Side chains at the interface of a nanobody and ParE

The surface this nanobody covers on the bacterial plasmid stabilization protein ParE consists of an exposed strand near the amino terminus and the faces of two helices, with hydrophobic side chains bordered by charged ones. The nanobody's CDR3 loop runs along the strand, while its CDR2 loop rests against the helices. All structures and outcomes here are computed rather than measured, so every verdict on binding is a prediction from a modelled interface.

Target sequence: MSRNWVVRLTHQAELDVLDITKWTTEQFGALQADQYLETISLALEALTNGPETPVVKNRNELAPGICTLHIASYGRKASHFVVFRVSEEQVLDILRILHDRMDLSRHIPDSQFLPH

Starting nanobody: EVQLVESGGGLVQAGGSLRLFCAASGFDFKDYSMAWLRQAPGKRREWVAYIARVRLRTYADSVRDRFTISRDNAKNTVSLQMNSLKPEDTAIYFCAAPEGAEVIVGPGNLPFKHWGQGTQVTVSS

The predicted pose of the binder on its target:
């Protein structure tokens, strides 16, 4: 397999990672937060192989072009979805990293808001 | 003026370890993602490891589980711990930073704007 896709975090996705890190540190300590960051990293890194894998779900009902990947798909304990789209040839934009108990439709931009 | 200065290279036997360091100055280091790349003789420069400003880490397949990238924002340094070295790891290793504030994971066509002079790593059999 070729790892030739660029996986790019939007500003909002960076804020999501910081929020997850802060919450995990407060609840479980810095070691557990670092371990969870590694779990997130492995899931994002898997996307460098491209979005056409069995664990990626097309979620066009949420907004055109939206895909999700549950971070636990690779066997580690996790409670977050990665929300992304293909933005350019071999470039993925990570739009959000959201807790799996959230209503994704409330937290993902509608296509009518995307041209911004 | 942005400067990236690598150190810690040298000659090591296969199976050995080295730790590379990169001292950064001239920019707000904590706001930047950082990378290590390498160039073996006669080959294209290749990405080795990346650490985002939000501390997400990624690695090239060839070095996964053997190399660890780390950063120390208080000292403006990034380091690369290299274990279980192989002759194919022989290369000049470069510390690099991207032009913009984008956070990326993995290899891509994103241009790295700032580069060090490199440090030679030679792994003998």

Numbering is sequential along each chain, not by an antibody scheme. Every replacement is in the binder, and each trial is built from and compared with the current lead, the best design so far.

Trial 1. What happens on changing alanine 52 to serine and isoleucine 104 to valine?

Prediction: The modelled interface improves, and this variant becomes the current lead. Position 52 in CDR2 makes no steady target contact with either side chain. In CDR3, Ile104 rests against the target's Val6 and Arg8, whereas the shorter valine only grazes Val6, Val7 and Arg8. These contacts do not explain the gain, and neither replacement can be credited alone.

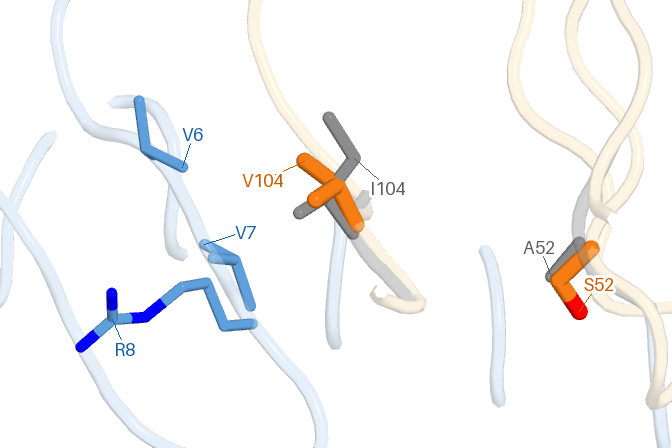
Isoleucine 104 to valine and alanine 52 to serine, with old side chains gray, new ones orange, and target Val6, Val7 and Arg8 blue. The close-ups each come from a single predicted structure, whose polar contacts are dashed; the text goes by what most predictions agree on, which may be fewer bonds.

Trial 2. How does the design fare with leucine 56 to tryptophan and glutamate 102 to glutamine?

Prediction: It ranks far worse and is dropped. In the lead, Leu56 of CDR2 nestles among the target's Leu9, Val17, Ile40 and Ser41, and Glu102 of CDR3 forms a salt bridge with target Arg8. The variant cannot be placed reliably, so its contacts are unknown. Tryptophan may be too bulky for that hollow, though glutamine also removes a charge.

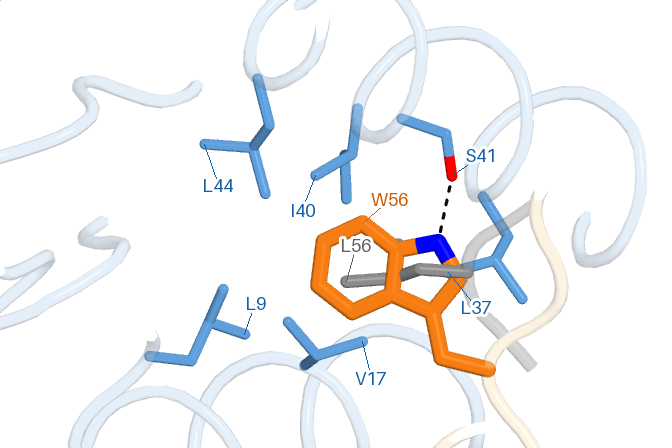
Leucine 56 to tryptophan, with target Leu9, Val17, Ile40 and Ser41.

Trial 3. What does proline 107 to methionine do in CDR3?

Prediction: The ranking is about the same, so proline stays. Neither side chain holds a steady contact with ParE. The binder's Glu102 loses its salt bridge to target Arg8 at no evident cost, suggesting that this pairing contributes little.

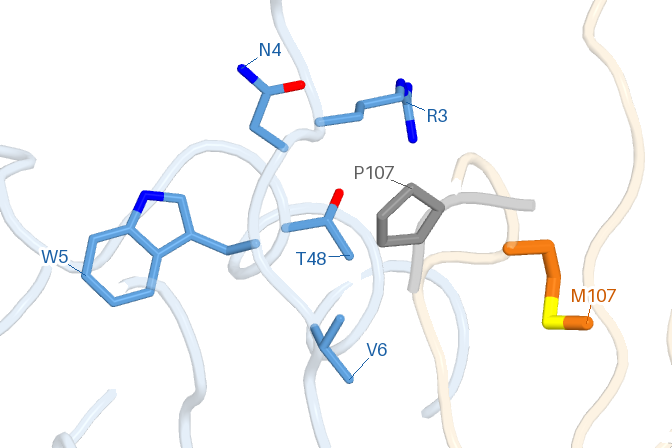
Proline 107 to methionine, with target Arg3, Asn4, Trp5 and Val6.

Trial 4. What follows from changing valine 105 to tryptophan?

Prediction: The variant is predicted to bind about as well, and the lead is unchanged. Both CDR3 residues make a backbone hydrogen bond with target Val7 and lie against Val7, Leu44 and Glu45. Tryptophan also reaches target Ser41, while the binder's Glu102 lets go of target Arg8. There appears to be room for a large ring, but no net reward.

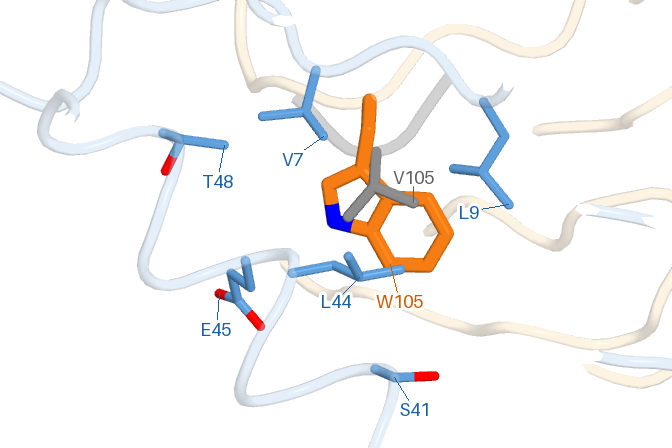
Valine 105 to tryptophan, with target Val7, Ser41, Leu44 and Glu45.

Trial 5. Where does valine 103 to tyrosine rank?

Prediction: It is roughly level with the current lead and is not kept. This CDR3 position pairs its backbone with that of target Leu9 in both designs. Tyrosine keeps valine's side-chain contact with Leu9 but loses the one with target Glu14. The preserved backbone pairing may be why so different a shape is tolerated.

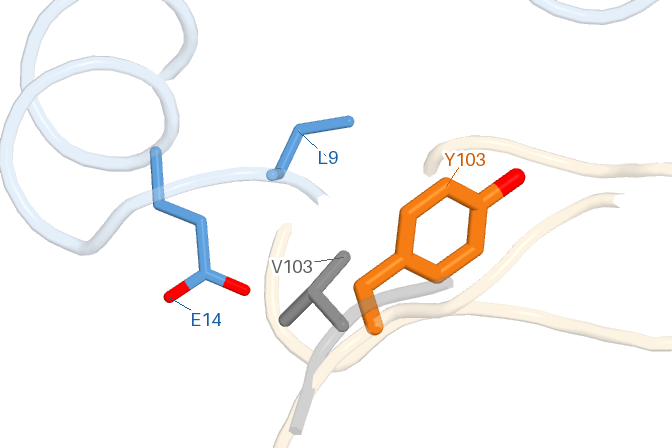
Valine 103 to tyrosine, with target Leu9 and Glu14.

Trial 6. What is the effect of valine 54 to phenylalanine together with valine 105 to arginine?

Prediction: This is a much poorer predicted binder, and both valines stay. Val54 of CDR2 normally covers the target's Val17 and Leu18, and Val105 meets its Val7, Leu44 and Glu45. No trustworthy arrangement emerges for the variant. The ring might crowd the helix, or arginine might bury a charge against hydrophobic residues; the trial cannot separate these possibilities.

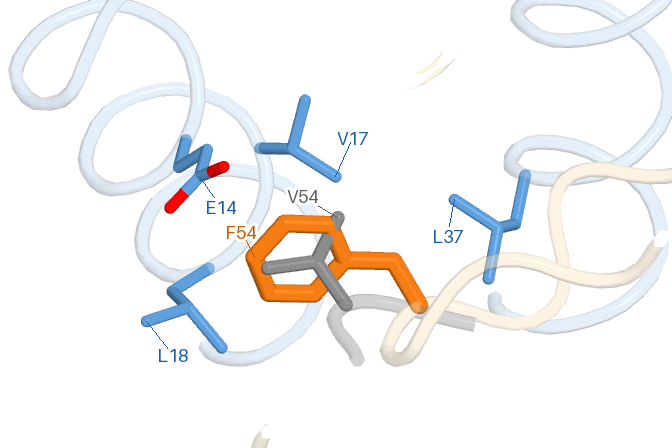
Valine 54 to phenylalanine, with target Glu14, Val17, Leu18 and Leu37.

Trial 7. How do arginine 53 to histidine and glycine 106 to asparagine compare with the lead?

Prediction: The modelled interface holds about steady, and neither is adopted. In CDR2, histidine trades arginine's salt bridge with target Glu14 for a hydrogen bond and close contact. In CDR3, asparagine settles against target Thr48, which glycine hardly reaches. The replacements may each be neutral, or they may offset one another.

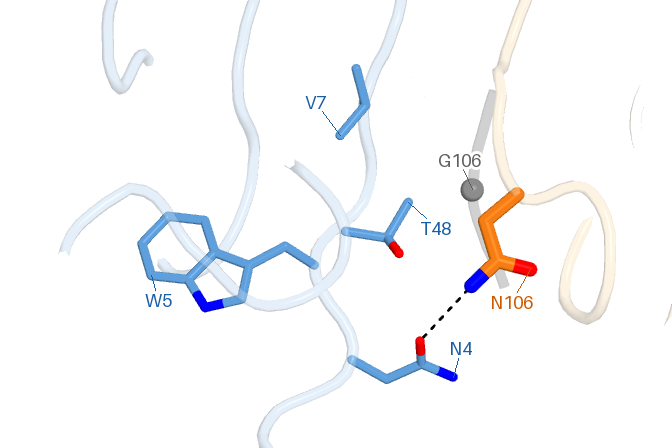
Glycine 106 to asparagine, with target Asn4, Trp5, Val7 and Thr48.

Trial 8. What comes of changing leucine 56 to tyrosine?

Prediction: The modelled interface deteriorates sharply, so leucine remains. Tyrosine lies against the target's Ser41 and Leu44, giving up leucine's contacts with Leu9, Val17 and Ile40. Because this replacement comes alone, the loss traces to position 56. A long, flat ring with a polar tip probably cannot fill the hollow between strand and helices as leucine does.

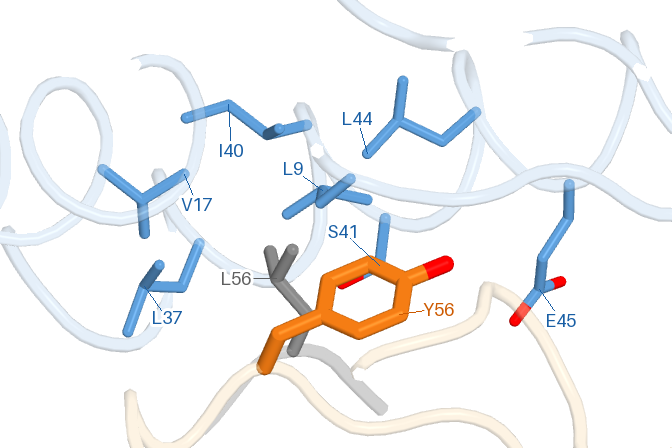
Leucine 56 to tyrosine, with target Leu9, Val17, Ile40, Ser41 and Leu44.

Trial 9. What about valine 104 to isoleucine with proline 107 to asparagine?

Prediction: The pair ranks about the same, leaving the lead in place. Isoleucine makes firmer contact with target Val6, and asparagine brushes target Trp5. Restoring the starting residue at 104 brings no clear penalty here, which hints that valine is not essential, although the second replacement could mask a difference.

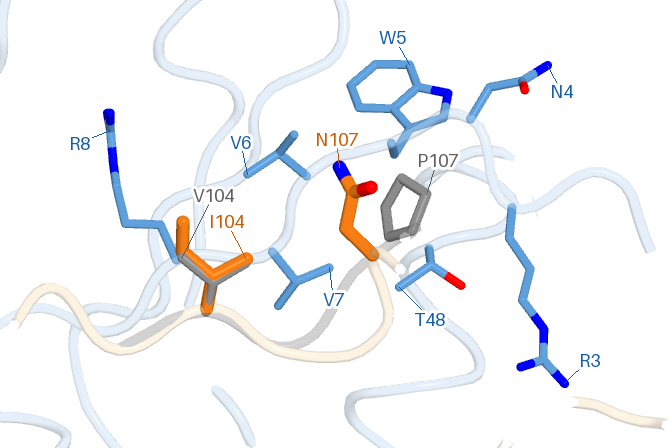
Valine 104 to isoleucine and proline 107 to asparagine, with target Arg3 through Arg8 and Thr48.

Trial 10. How does the design respond to valine 103 to arginine?

Prediction: It is predicted to bind better and becomes the current lead. Arginine retains the backbone pairing with target Leu9, adds a hydrogen bond to that residue's backbone, and reaches the target's Thr10 and His11 as well as Leu9 and Glu14. A long, positive hydrogen-bond donor plausibly suits the surroundings of acidic Glu14, although no salt bridge appears between them. The gain comes even though the binder's Glu102 separates from target Arg8.

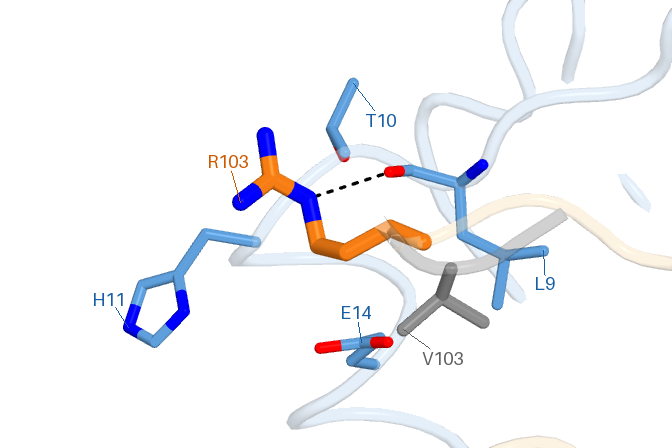
Valine 103 to arginine, with target Leu9, Thr10, His11 and Glu14.

Trial 11. What does glycine 106 to arginine do?

Prediction: The result is a better predicted binder, which takes over as the current lead. Glycine has no steady contact, whereas arginine lies along the target's Arg3, Glu45 and Thr48 and forms a salt bridge with Glu45. These additions seem to outweigh the nearby like charge of Arg3. A new salt bridge between the binder's Arg55 and target Asp34 may also help.

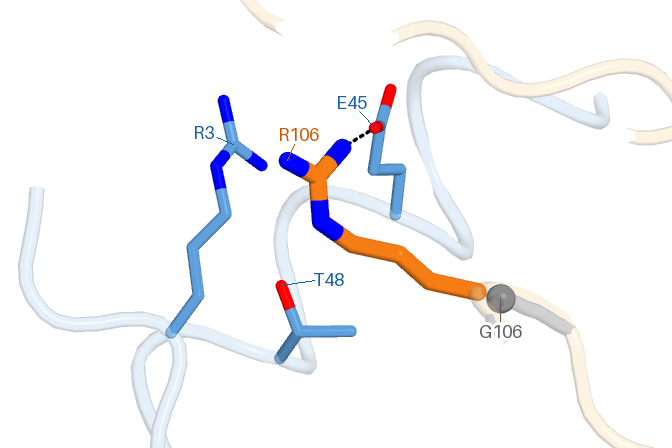
Glycine 106 to arginine, with target Arg3, Glu45 and Thr48.

Trial 12. What happens on changing arginine 103 to tyrosine?

Prediction: The variant ranks worse, and arginine is retained. Tyrosine preserves the backbone bond and contact with target Leu9 but loses touch with Glu14. The salt bridge from the binder's Glu102 to target Arg8 returns without making up the difference. This agrees with the earlier trials, in which tyrosine only matches valine and arginine surpasses it.

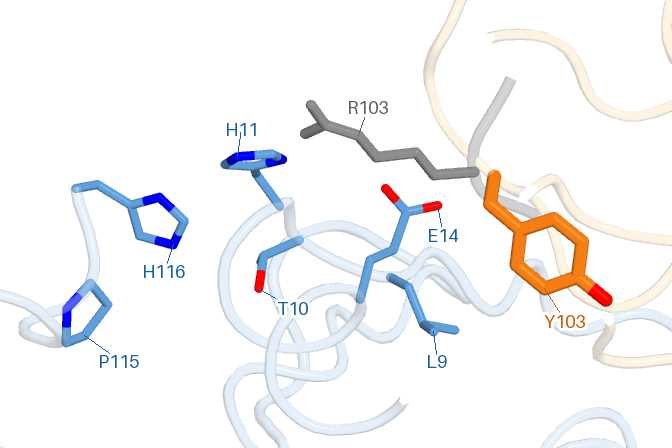
Arginine 103 to tyrosine, with target Leu9, Thr10, His11 and Glu14.

Trial 13. Where do threonine 58 to valine and arginine 103 to tryptophan leave the design?

Prediction: It is predicted to bind far worse, so both are discarded. In CDR2, valine lacks threonine's hydroxyl and only skims target Glu45, where threonine sits closely. Tryptophan still touches target Leu9 but loses both the backbone hydrogen bond to it and the contact with Glu14. Disturbed strand pairing is a plausible cause, though position 58 may share responsibility.

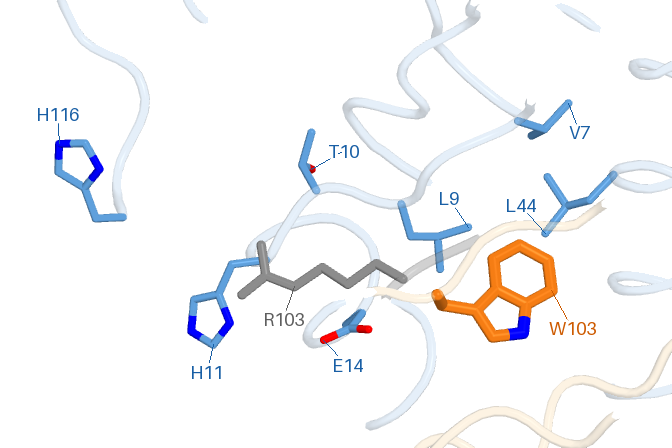
Arginine 103 to tryptophan, with target Val7, Leu9, His11 and Glu14.

Trial 14. What is the effect of arginine 53 to asparagine?

Prediction: Modelled binding is essentially unchanged, and the lead stands. Arg53 lies against target Glu14 and forms a salt bridge with it, while the shorter, neutral asparagine scarcely reaches it. That bridge apparently adds little, perhaps because water competes well for exposed charges.

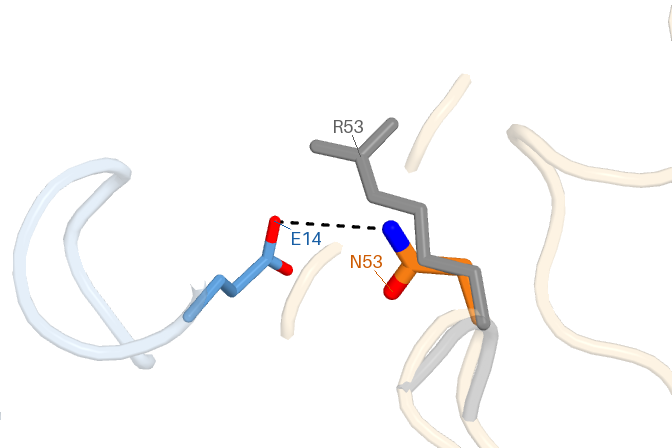
Arginine 53 to asparagine, with target Glu14.

Trial 15. How does valine 54 to serine fare alongside arginine 103 to valine?

Prediction: The modelled interface deteriorates greatly, and neither is carried forward. Serine still meets the target's Val17 and Leu18, but offers these hydrophobic residues a polar group and no longer touches Glu14. Val103 keeps the contacts with target Leu9 and Glu14, yet ranks below arginine in trial 10. The binder's Arg55 also disengages from target Asp34 and Leu37. Both replacements may contribute.

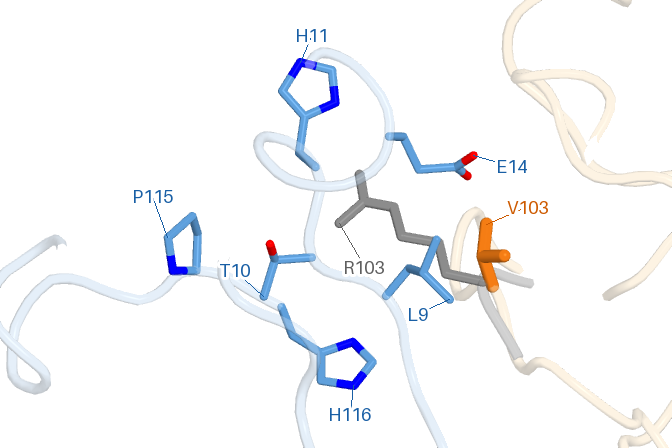
Arginine 103 to valine, with target Leu9, Thr10, His11 and Glu14.

Trial 16. What follows from arginine 55 to lysine in CDR2?

Prediction: The two designs rank about equally, so Arg55 stays. Lysine keeps the positive charge but loses the salt bridge to target Asp34 and only grazes Leu37. The binder's Arg57 gains a hydrogen bond to the backbone of Asp34, which may compensate.

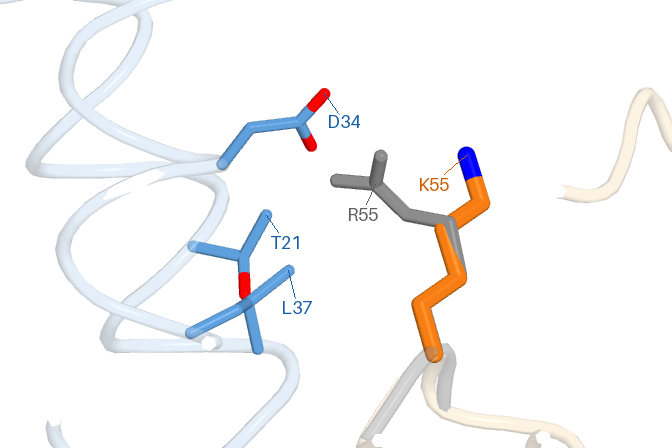
Arginine 55 to lysine, with target Thr21, Asp34 and Leu37.

Trial 17. What comes of arginine 103 to isoleucine with valine 105 to leucine?

Prediction: The variant is a poorer predicted binder and is set aside. The backbone bonds to the target strand survive. Isoleucine still touches target Leu9 and Glu14, though without a positive charge, while leucine keeps target Val7 but loses Leu44 and Glu45. Either replacement could account for the decline, which suggests that side chains matter even when strand pairing holds.

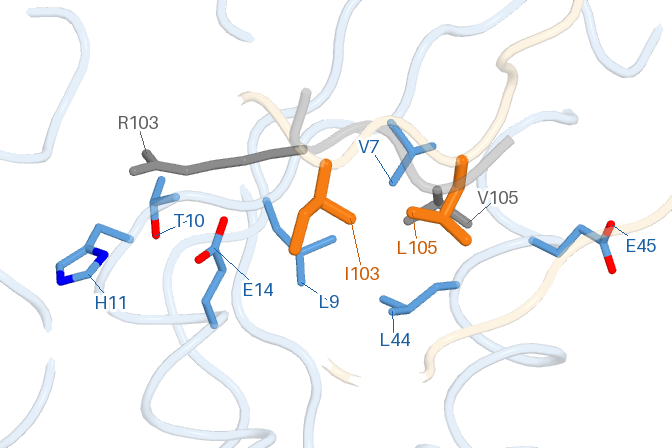
Arginine 103 to isoleucine and valine 105 to leucine, with target Val7, Leu9, Glu14, Leu44 and Glu45.

Trial 18. How do leucine 56 to histidine and valine 105 to methionine affect the design?

Prediction: It ranks far worse, and the lead is kept. The variant's position on ParE is too uncertain to assign contacts. Histidine would bring a polar ring to the target's Leu9, Val17 and Ile40, a likely mismatch given the other rings tried at 56. Methionine may also disturb valine's fit against target Val7, Leu44 and Glu45.

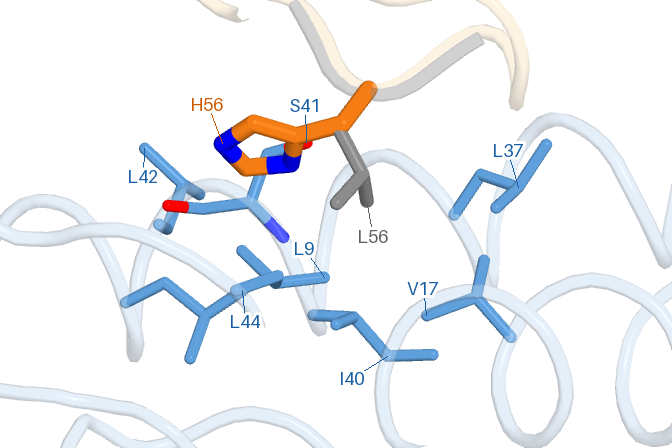
Leucine 56 to histidine, with the variant laid onto the earlier design's pose beside target Leu9, Val17, Ile40 and Ser41.

The best design overall comes from trial 11. It carries alanine 52 to serine, valine 103 to arginine, isoleucine 104 to valine and glycine 106 to arginine. It ranks far better than the start, and its interface is predicted with confidence.

Final nanobody: EVQLVESGGGLVQAGGSLRLFCAASGFDFKDYSMAWLRQAPGKRREWVAYISRVRLRTYADSVRDRFTISRDNAKNTVSLQMNSLKPEDTAIYFCAAPEGAERVVRPGNLPFKHWGQGTQVTVSS

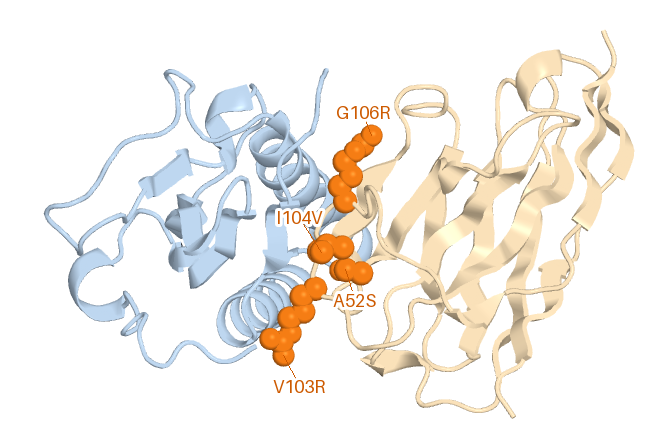
The whole final complex, with ParE pale blue, the nanobody pale orange, and side chains that differ from the start as orange spheres.

Against the ParE helices, the predictions favor aliphatic side chains in CDR2. The clearest case is the binder's Leu56, seated among target Leu9, Val17, Ile40 and Ser41. Val54 over target Val17 and Leu18 also looks worth keeping, although it is only altered in pairs.

Along the strand, they favor backbone hydrogen bonds from binder positions 103 and 105 to target Leu9 and Val7. Arginine is the best residue tried at 103, beside target Glu14, and at 106, where it pairs with target Glu45. Valine suffices at 105, and tryptophan is tolerated. Salt bridges from binder positions 53, 55 and 102 appear individually dispensable, and 107 is permissive.

The predictions argue most clearly against a ring at 56 and against giving up Arg103. With less certainty, since the evidence comes from paired replacements, they also discourage a bulky or polar residue at 54, a positive charge at 105, and changes that break the backbone pairing with the target strand.